Side-chain changes in an antibody against a molybdopterin synthase sulfur carrier subunit

The starting design is an antibody Fv that sits against the C-terminal tail and neighboring strands and loops of its target, a molybdopterin synthase sulfur carrier subunit from the Bacteroidota/Chlorobiota group. All structures and binding effects here are model predictions, and experiments might show something different.

Target sequence: MMVTVRLPGSLRSFAGNKSECSMDGATVDEVLQNLTKQYAGLRFQLYAESGELRRFVNIFVNKDDIRGLHAGHTNVRTGDVISIIPSIAGG

Starting design: VH: QVQLLESGAELARPGASVKLSCKASGYTFTDYYMQWVRQRPGQGLEWIGAIDPEDGDTRYSQKFKGKATLTADTSSSTASMQLSSLASEDSAVYYCARAATPDFYWGQGTSVTVSS VL: DIQMTQSPSSLSASLGGKVTITCKANQDIDEEVAWYQHKPGKGPRLLIYYADFLQSGISSRFSGSGSGRDYSFSISNLEPEDAATYYCLQWYSSVPTFGGGTKLEIK

Folding the sequences together gives this model.
Amino acid sequence: MMVTVRLPGSLRSFAGNKSECSMDGATVDEVLQNLTKQYAGLRFQLYAESGELRRFVNIFVNKDDIRGLHAGHTNVRTGDVISIIPSIAGG
Amino acid sequence: QVQLLESGAELARPGASVKLSCKASGYTFTDYYMQWVRQRPGQGLEWIGAIDPEDGDTRYSQKFKGKATLTADTSSSTASMQLSSLASEDSAVYYCARAATPDFYWGQGTSVTVSS
Amino acid sequence: DIQMTQSPSSLSASLGGKVTITCKANQDIDEEVAWYQHKPGKGPRLLIYYADFLQSGISSRFSGSGSGRDYSFSISNLEPEDAATYYCLQWYSSVPTFGGGTKLEIK
């Protein structure tokens, strides 16, 4: 599945100053793994040393918070938009 | 239940320093940024800064660089803000807040009064 | 730091009516704006973020829109409980900044 990942302003310097990235994957986890494989600096911003997504990083598929869906196992379809939203601006 | 308990009211003279504290309970302290916001009498909200309790990383608004210093003590689940070189315009209510959606939790506020 | 110019600073409206509040940033902030409700004696309450995402548990009477530098926030079917001060906050940069606030009175 080819989806768009929207990056907040605070993270863009870790992704070549892009505001959006096209990324392949079938689930949110797979998309984020592919994204951080391409941009290693994003991994340290999105994931704790434990390998889990930082709790203050919110992920939306379109306008739906994935915590109300299947979290990282949430399926994505071509044309979906994943938005990365830091908990409180200041991330 | 999540609770942020702020330290008591402060009365200070111009040029002094004060240290405000914010004790967190009901959640894992290191999992969330702690932010600080102030409101001067009759004014709007001003964002001061935030600290990541896990690694001590801080952010400050330009206005508060050199004025505010944020720290966190994970052993006591307490975030602190030191305000230095106090002036009358620093008289305000200061809030700590745990930054999370949908669970925004704010402390009750700490009044700081700076008078000669 | 990014400056947010919020208007109006105060406004008075009737029950059942609609109000619109605006914030203008001094640079593009790519929809990274949130809207808060603040009542005396309570902490601010998040209503809208990412310009038009409604926070969970918040009434659909609240809405947001905008892009670039120009953002709007609206409350429809005003209720007495909507009397409060409302703030925009940008979080595009790692240093967020509030707009000046809008005090809403219900008459």

The prefixes H: and L: mark the binder's heavy and light chains, and unprefixed residues belong to the target. Numbering runs sequentially along each chain and follows no antibody scheme.

Initially, the heavy chain meets target Arg55, Phe56 and Asn58 and, through CDR-H3, Ser87 and Ile88 in the tail. The light chain lays aromatic rings against Phe60, Ile85 and Pro86, and pairs acidic side chains with Arg6, Arg12 and Lys63. Each mutant is built on and compared with the parent sequence, meaning the best design so far.

We begin with H:Ala99Met + L:Ser94Phe. H:Ala99 makes a backbone hydrogen bond to target Ser87, while L:Ser94 has no lasting contact. This variant is predicted to be affinity-lowering and is set aside. The model cannot place it reliably on the target. Both replacements add bulk, so crowding is plausible, but the pair does not tell us where.

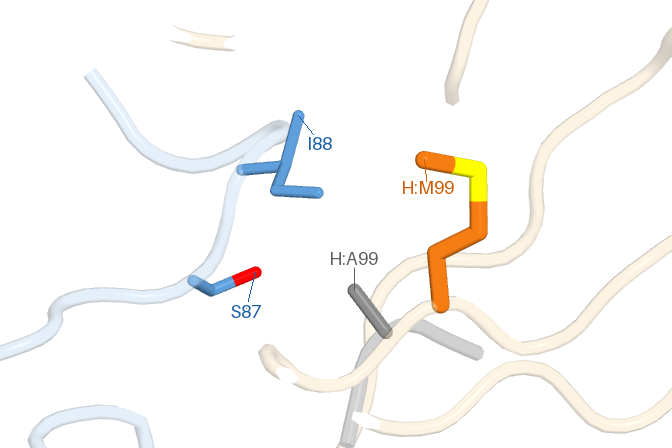
H:Ala99Met is shown near Ser87 and Ile88, with the old side chain gray, the new one orange and target residues blue. The close-ups each come from a single predicted structure, whose polar contacts are dashed; only those that persist from model to model count as bonds in the text.

In H:Thr101Val + L:Asp52Ser, the threonine being replaced hydrogen-bonds to target Asn58, and the aspartate forms a salt bridge with Lys63. Incorporating the pair is expected to reduce affinity, so the parent sequence stays. No dependable binding geometry emerges. Valine has threonine's shape without its hydroxyl, and serine lacks aspartate's charge, so either lost polar interaction could be responsible.

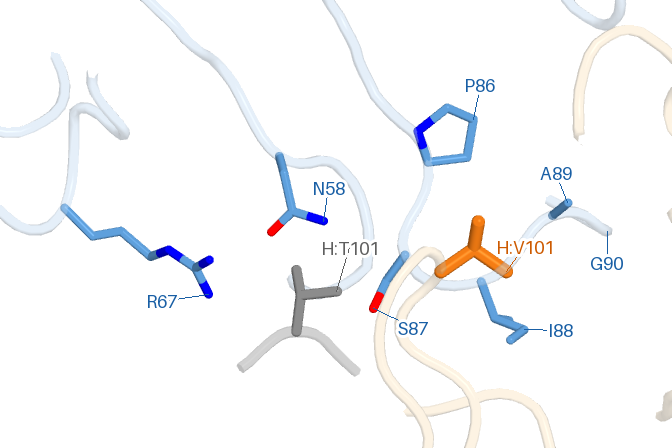
H:Thr101Val is laid onto the parent's pose, near target Asn58, Arg67 and Pro86 to Gly90.

H:Asp52Asn + L:Asp52Glu alters an aspartate in each chain. The heavy-chain one only grazes target Phe56, and the light-chain one pairs with Lys63. Together these changes decrease the binder's predicted affinity and are dropped. The mutant's placement is uncertain. Both look conservative, yet one removes a charge and the other lengthens a charged side chain, and either may matter.

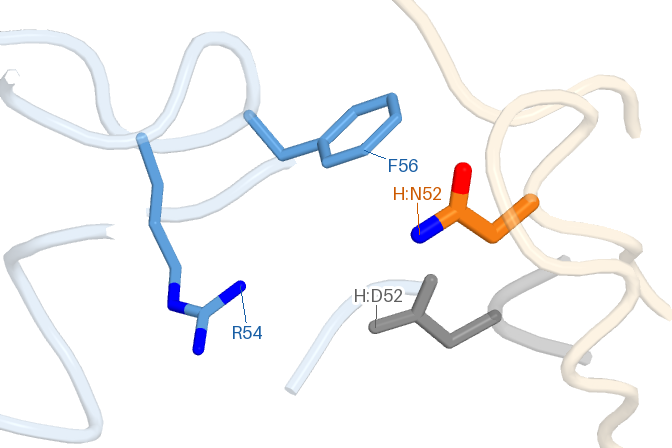
H:Asp52Asn is shown with target Arg54 and Phe56.

L:Glu31Phe + L:Glu32Leu replaces adjacent acids in CDR-L1. L:Glu31 forms a salt bridge with target Arg6, while L:Glu32 lies against Pro8, hydrogen-bonds to the Gly9 backbone and pairs with Arg12. For this variant the predicted strength of binding grows greatly, and it becomes the parent sequence.

L:Leu32 now rests on Pro86, whereas L:Phe31 only brushes Arg6. Elsewhere, L:Trp91 gains a hydrogen bond to the Pro86 backbone, H:Thr101 meets Phe60 and H:Pro102 meets Asp65, although H:Asp31 lets go of Arg55. Burying a carboxylate costs it its surrounding water, so a nonpolar neighbor may suit this proline-rich patch better. Neither change is tested alone, so the credit belongs to the pair.

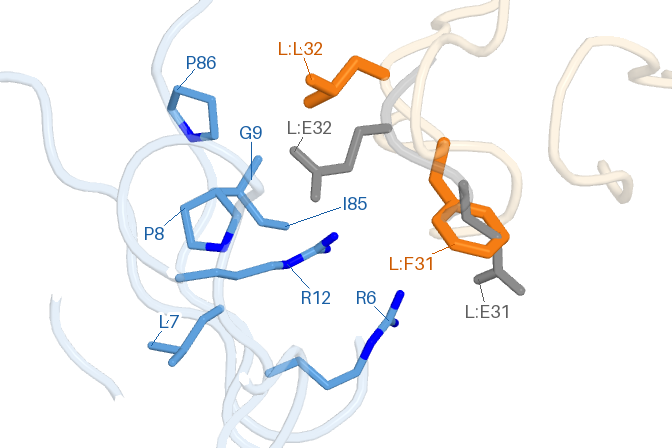
L:Glu31Phe and L:Glu32Leu are shown with target residues including Arg6, Pro8, Arg12 and Pro86.

H:Asp52Tyr replaces a residue that, in this parent, forms a salt bridge with target Arg55. The variant is computed to be affinity-lowering and is not kept. Tyrosine lies against Arg55 and hydrogen-bonds to it, but the arginine loses its hydrogen bond with the H:Thr30 backbone and its packing with H:Glu54. A small acid probably suits this site because it offsets the charge and leaves room for neighbors.

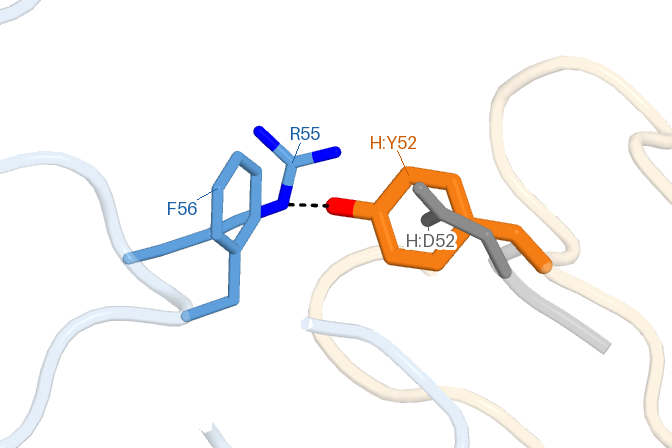
H:Asp52Tyr is shown with target Arg55 and Phe56.

Consider H:Tyr33Gln + L:Asp30Glu. The tyrosine covers target Phe56, Ala89 and Gly90, and the aspartate pairs with Arg12. Incorporating both is predicted to reduce affinity sharply, leaving the parent in place. The model finds no convincing arrangement for the complex. Polar glutamine may be a poor cover for a nonpolar patch, or the longer glutamate may misplace its charge.

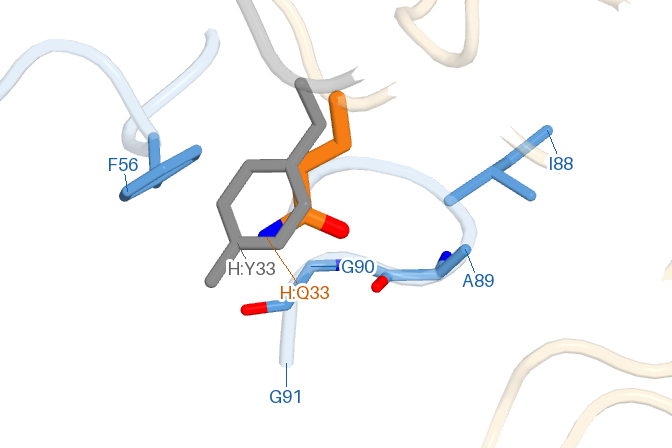
H:Tyr33Gln is shown with target Phe56 and Ile88 to Gly91.

H:Ala50Tyr enlarges a CDR-H2 residue that just reaches target Ala89. This change decreases the binder's modelled affinity and is discarded. The ring makes no more contact with Ala89 than the methyl group did, while H:Glu54 stops packing against Arg55 and H:Pro102 against Asp65. The added bulk seems to disturb other contacts without supplying its own.

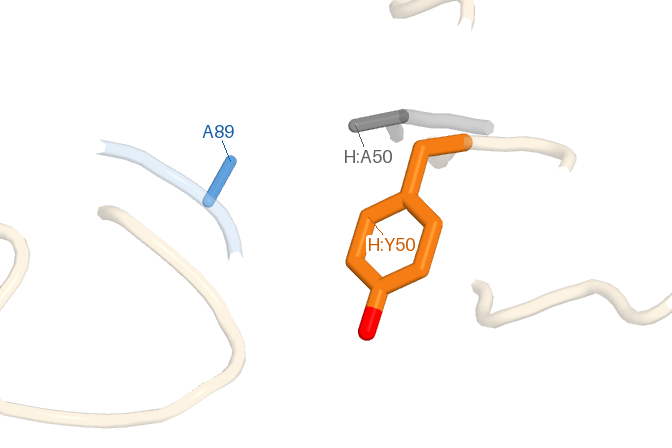
H:Ala50Tyr is shown beside target Ala89.

H:Ala50Trp + L:Trp91Thr changes the same alanine, along with the tryptophan that hydrogen-bonds to the target Pro86 backbone and lies against Ile88. For this variant the expected strength of binding shrinks greatly, and the parent stands. No reliable pose is found. Threonine cannot match an indole's reach or surface, but the bulky ring at H:50 is also suspect, given the result with tyrosine.

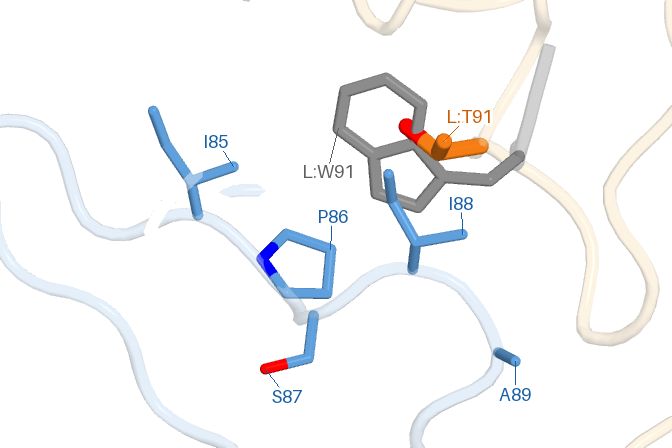
L:Trp91Thr is laid onto the parent's pose, beside target Ile85 to Ala89.

In H:Ala99Phe + L:Phe53Leu, the original alanine lightly touches target Ile88, and the original phenylalanine spans Phe60, Lys63 and Ile85. The variant is predicted to be strongly affinity-lowering and is left behind. Its position on the target is unresolved. Leucine may cover that broad patch less well than a flat ring. Crowding at H:99 would also fit, as with methionine, though neither enlargement is made alone.

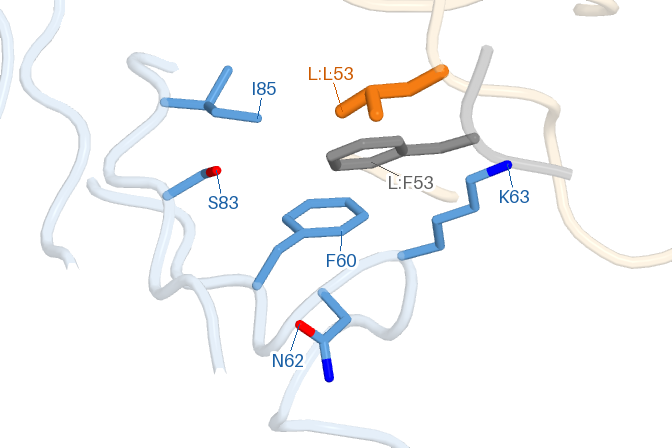
L:Phe53Leu is shown with target residues including Phe60, Lys63 and Ile85.

H:Asp103Glu + L:Pro96Val changes an aspartate with no persistent target contact and a proline that skims Ile88 and Ala89. Incorporating them is predicted to leave affinity about the same, and the parent is retained. Glutamate likewise makes no lasting contact, and valine skims the same residues. H:Thr101 gains packing on Asn58 and L:Tyr49 on Ile85, while H:Thr30 loses its bond to Arg55. Similar side chains seem to be tolerated where contact is this light.

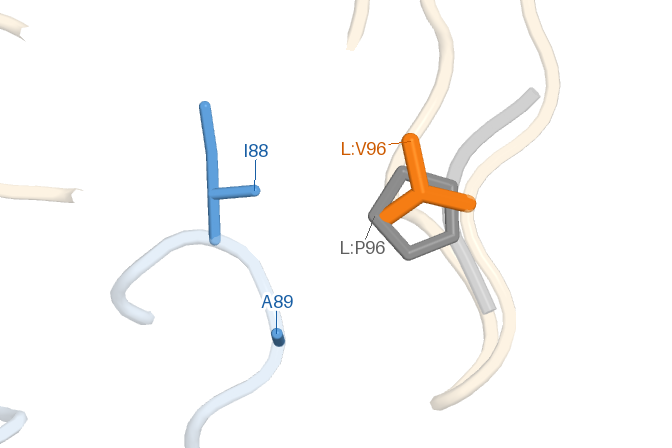
L:Pro96Val is shown with target Ile88 and Ala89.

H:Tyr33Leu returns to the ring covering target Phe56, Ala89 and Gly90. This change increases the binder's predicted affinity and enters the parent sequence. Leucine keeps the contacts with Phe56 and Ala89 but gives up Gly90. H:Gln35 and H:Arg59 gain hydrogen bonds to the backbones of Ile88 and Ala89 respectively, and H:Asp52 settles against Phe56. The smaller side chain may let the tail approach these partners while preserving the nonpolar cover that glutamine would lack.

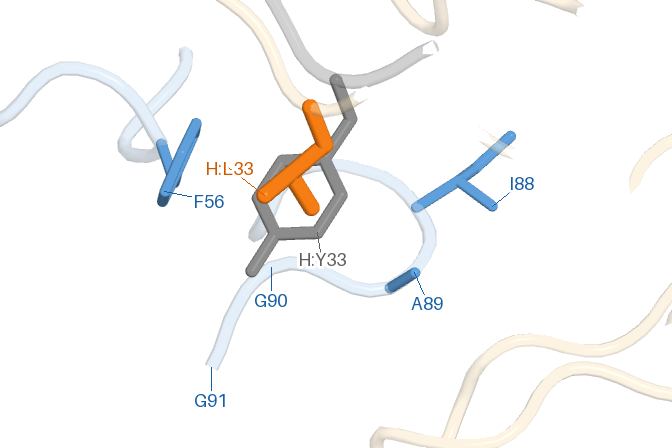
H:Tyr33Leu is shown with target Phe56 and Ile88 to Gly91.

In H:Thr30Trp + L:Leu32Tyr, the threonine's backbone hydrogen-bonds to target Arg55, and the leucine rests on Pro86. For this variant the computed strength of binding shrinks markedly, so it is not adopted. Tryptophan makes only glancing contact with Arg55, while tyrosine still meets Pro86. H:Leu33 reaches Gly90 and L:Tyr49 bonds to the Pro86 backbone, but the hydrogen bonds from H:Gln35 and H:Arg59 to the tail disappear, as does one from L:Asp30 to Gly9. Either large ring may be nudging the target out of place.

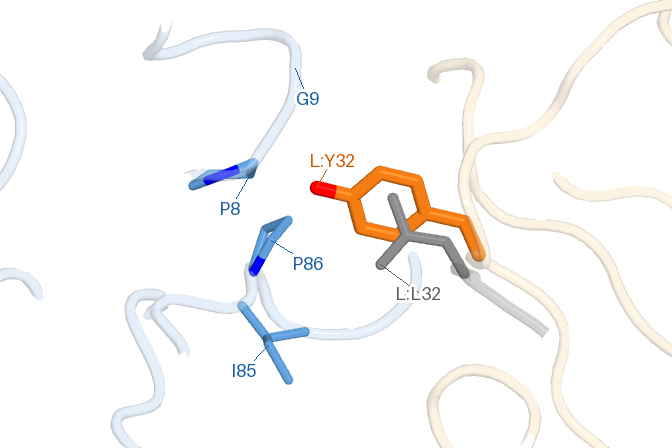
L:Leu32Tyr is shown with target Pro8, Gly9, Ile85 and Pro86.

Next is L:Asp30His + L:Trp91Tyr. The aspartate bonds to the target Gly9 backbone and pairs with Arg12, and the tryptophan engages the Pro86 backbone and Ile88. This variant is modelled as strongly affinity-lowering, and the parent carries on. Its docking is too uncertain to read contacts from. Histidine removes the negative charge, and tyrosine, though aromatic, puts its hydrogen-bond donor in a different place. Either could account for the decline.

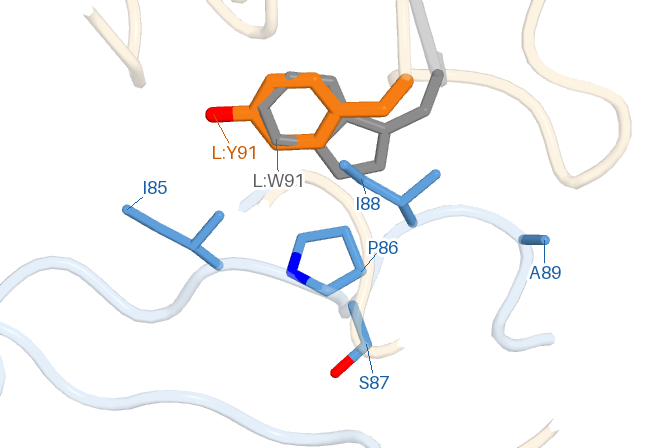
L:Trp91Tyr is laid onto the parent's pose, beside target Ile85 to Ala89.

H:Thr101Leu + L:Pro96Trp changes both third CDR loops. The threonine hydrogen-bonds to target Asn58, touches Phe60 and bonds through its backbone to Arg67, while the proline now lies against Ile88 and Ala89. Incorporating the pair is expected to reduce affinity, so neither is carried forward. Leucine merely brushes Asp65 and Arg67. Tryptophan contacts Ile88 and bonds to its backbone, but H:Gln35 and H:Arg59 lose their bonds to the tail. Leucine, like valine, lacks the hydroxyl for Asn58, and the indole may displace the tail's other partners.

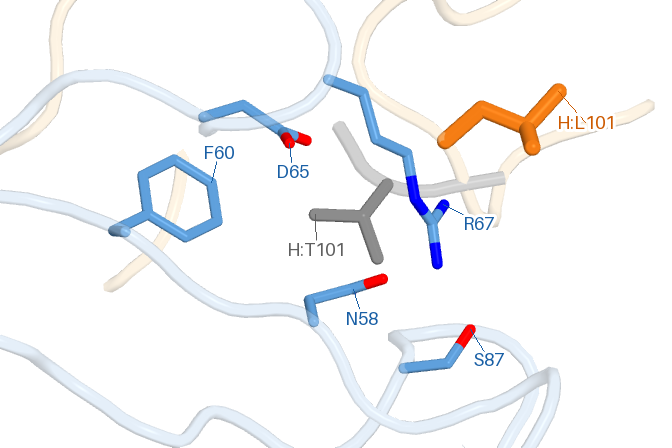
H:Thr101Leu is shown with target residues including Asn58, Phe60, Asp65 and Arg67.

L:Ser94Phe, now made alone, replaces a serine that grazes target Ala89. This change greatly decreases the binder's predicted affinity and is set aside. Phenylalanine meets Leu11, Phe56, Val57 and Pro86, but the binder shifts on the target. H:Trp47 reaches Ile88 and H:Asp31 and H:Leu33 engage Arg55, while packing is lost between H:Leu33 and Ala89, H:Asp52 and Phe56, and H:Glu54 and Arg55. The ring apparently gains its contacts at the expense of the overall fit, and it may have hurt the first mutant too.

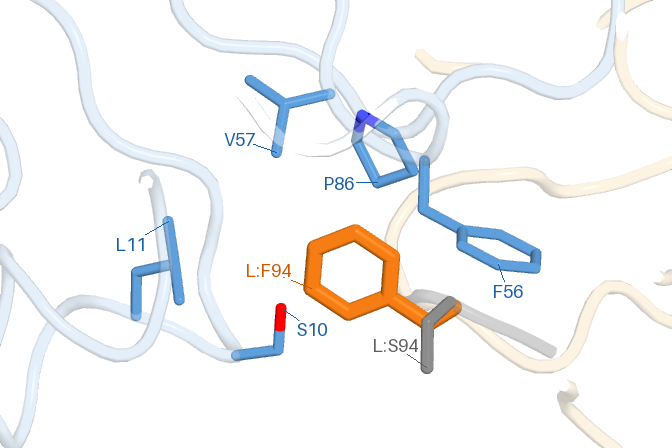
L:Ser94Phe is shown with the old binder laid onto the new pose, near target Leu11, Phe56, Val57 and Pro86.

H:Ala100Asp + L-chain residues left as they are is not considered here in isolation, since the mutant is H:Ala100Asp + H:Pro102Ser. The alanine has no stable target contact, and the proline only brushes Asp65. For this variant the predicted strength of binding grows, and it becomes the parent sequence. H:Asp100 forms a salt bridge with Arg67, and H:Ser102 sits against Ile88. H:Thr101 gains a backbone-to-backbone hydrogen bond with Ile88 and L:Trp91 packs against Pro86, though H:Asp52 leaves Phe56 and L:Tyr49 leaves Ile85. The new charge pair may help, and removing proline may free CDR-H3 to fit the tail, but their shares cannot be separated.

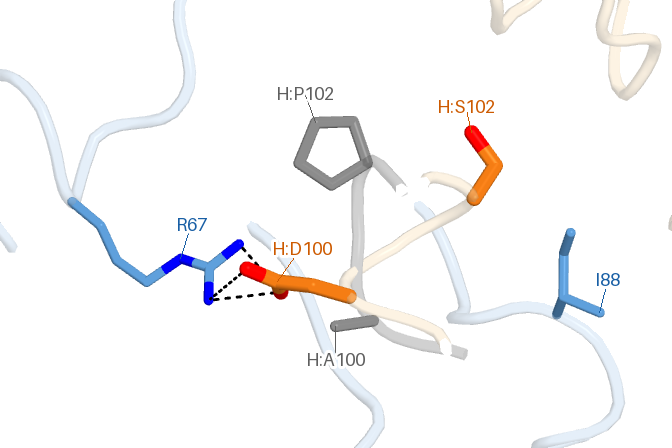
H:Ala100Asp and H:Pro102Ser are shown with the old binder laid onto the new pose, beside target Arg67 and Ile88.

The best design overall carries H:Tyr33Leu + H:Ala100Asp + H:Pro102Ser + L:Glu31Phe + L:Glu32Leu. It is predicted to bind far better than the starting design, and its interface is modelled with confidence.

Final design: VH: QVQLLESGAELARPGASVKLSCKASGYTFTDYLMQWVRQRPGQGLEWIGAIDPEDGDTRYSQKFKGKATLTADTSSSTASMQLSSLASEDSAVYYCARADTSDFYWGQGTSVTVSS VL: DIQMTQSPSSLSASLGGKVTITCKANQDIDFLVAWYQHKPGKGPRLLIYYADFLQSGISSRFSGSGSGRDYSFSISNLEPEDAATYYCLQWYSSVPTFGGGTKLEIK

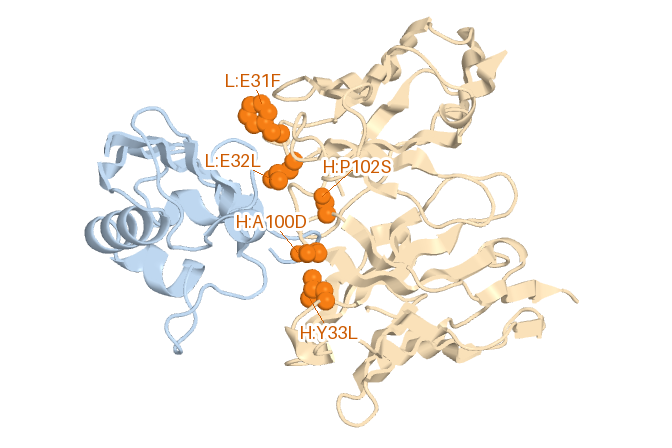
The whole final complex is shown with the target pale blue, the binder pale orange and side chains that differ from the start as orange spheres.

The predictions favor a binder that holds the target's tail, from Pro86 to Ala89, through both nonpolar packing and hydrogen bonds to its backbone. L:Trp91 does both, H:Gln35, H:Arg59 and the H:Thr101 backbone supply further bonds, and H:Phe104, L:Leu89 and L:Pro96 surround Ile88. Medium-sized nonpolar side chains suit H:33, against Phe56 and Ala89, and probably L:32, against Pro86. Aromatic rings at L:49, L:50 and L:53 cover the patch around Phe60 and Ile85, and the small, polar H:Thr101 serves Asn58.

Around this core, the favored design places acids opposite the target's basic residues: H:Asp52 and H:Glu54 at Arg55, H:Asp100 at Arg67, L:Asp30 at Arg12 and L:Asp52 at Lys63. Not every salt bridge is needed, since those from L:31 and L:32 are given up in a large predicted gain. The predictions argue most directly against large rings at H:50, H:52 and L:94. More tentatively, because the evidence comes from paired changes, they also disfavor added bulk at H:30, H:99 or L:32, tryptophan at L:96, loss of the H:Thr101 hydroxyl and replacement of L:Trp91.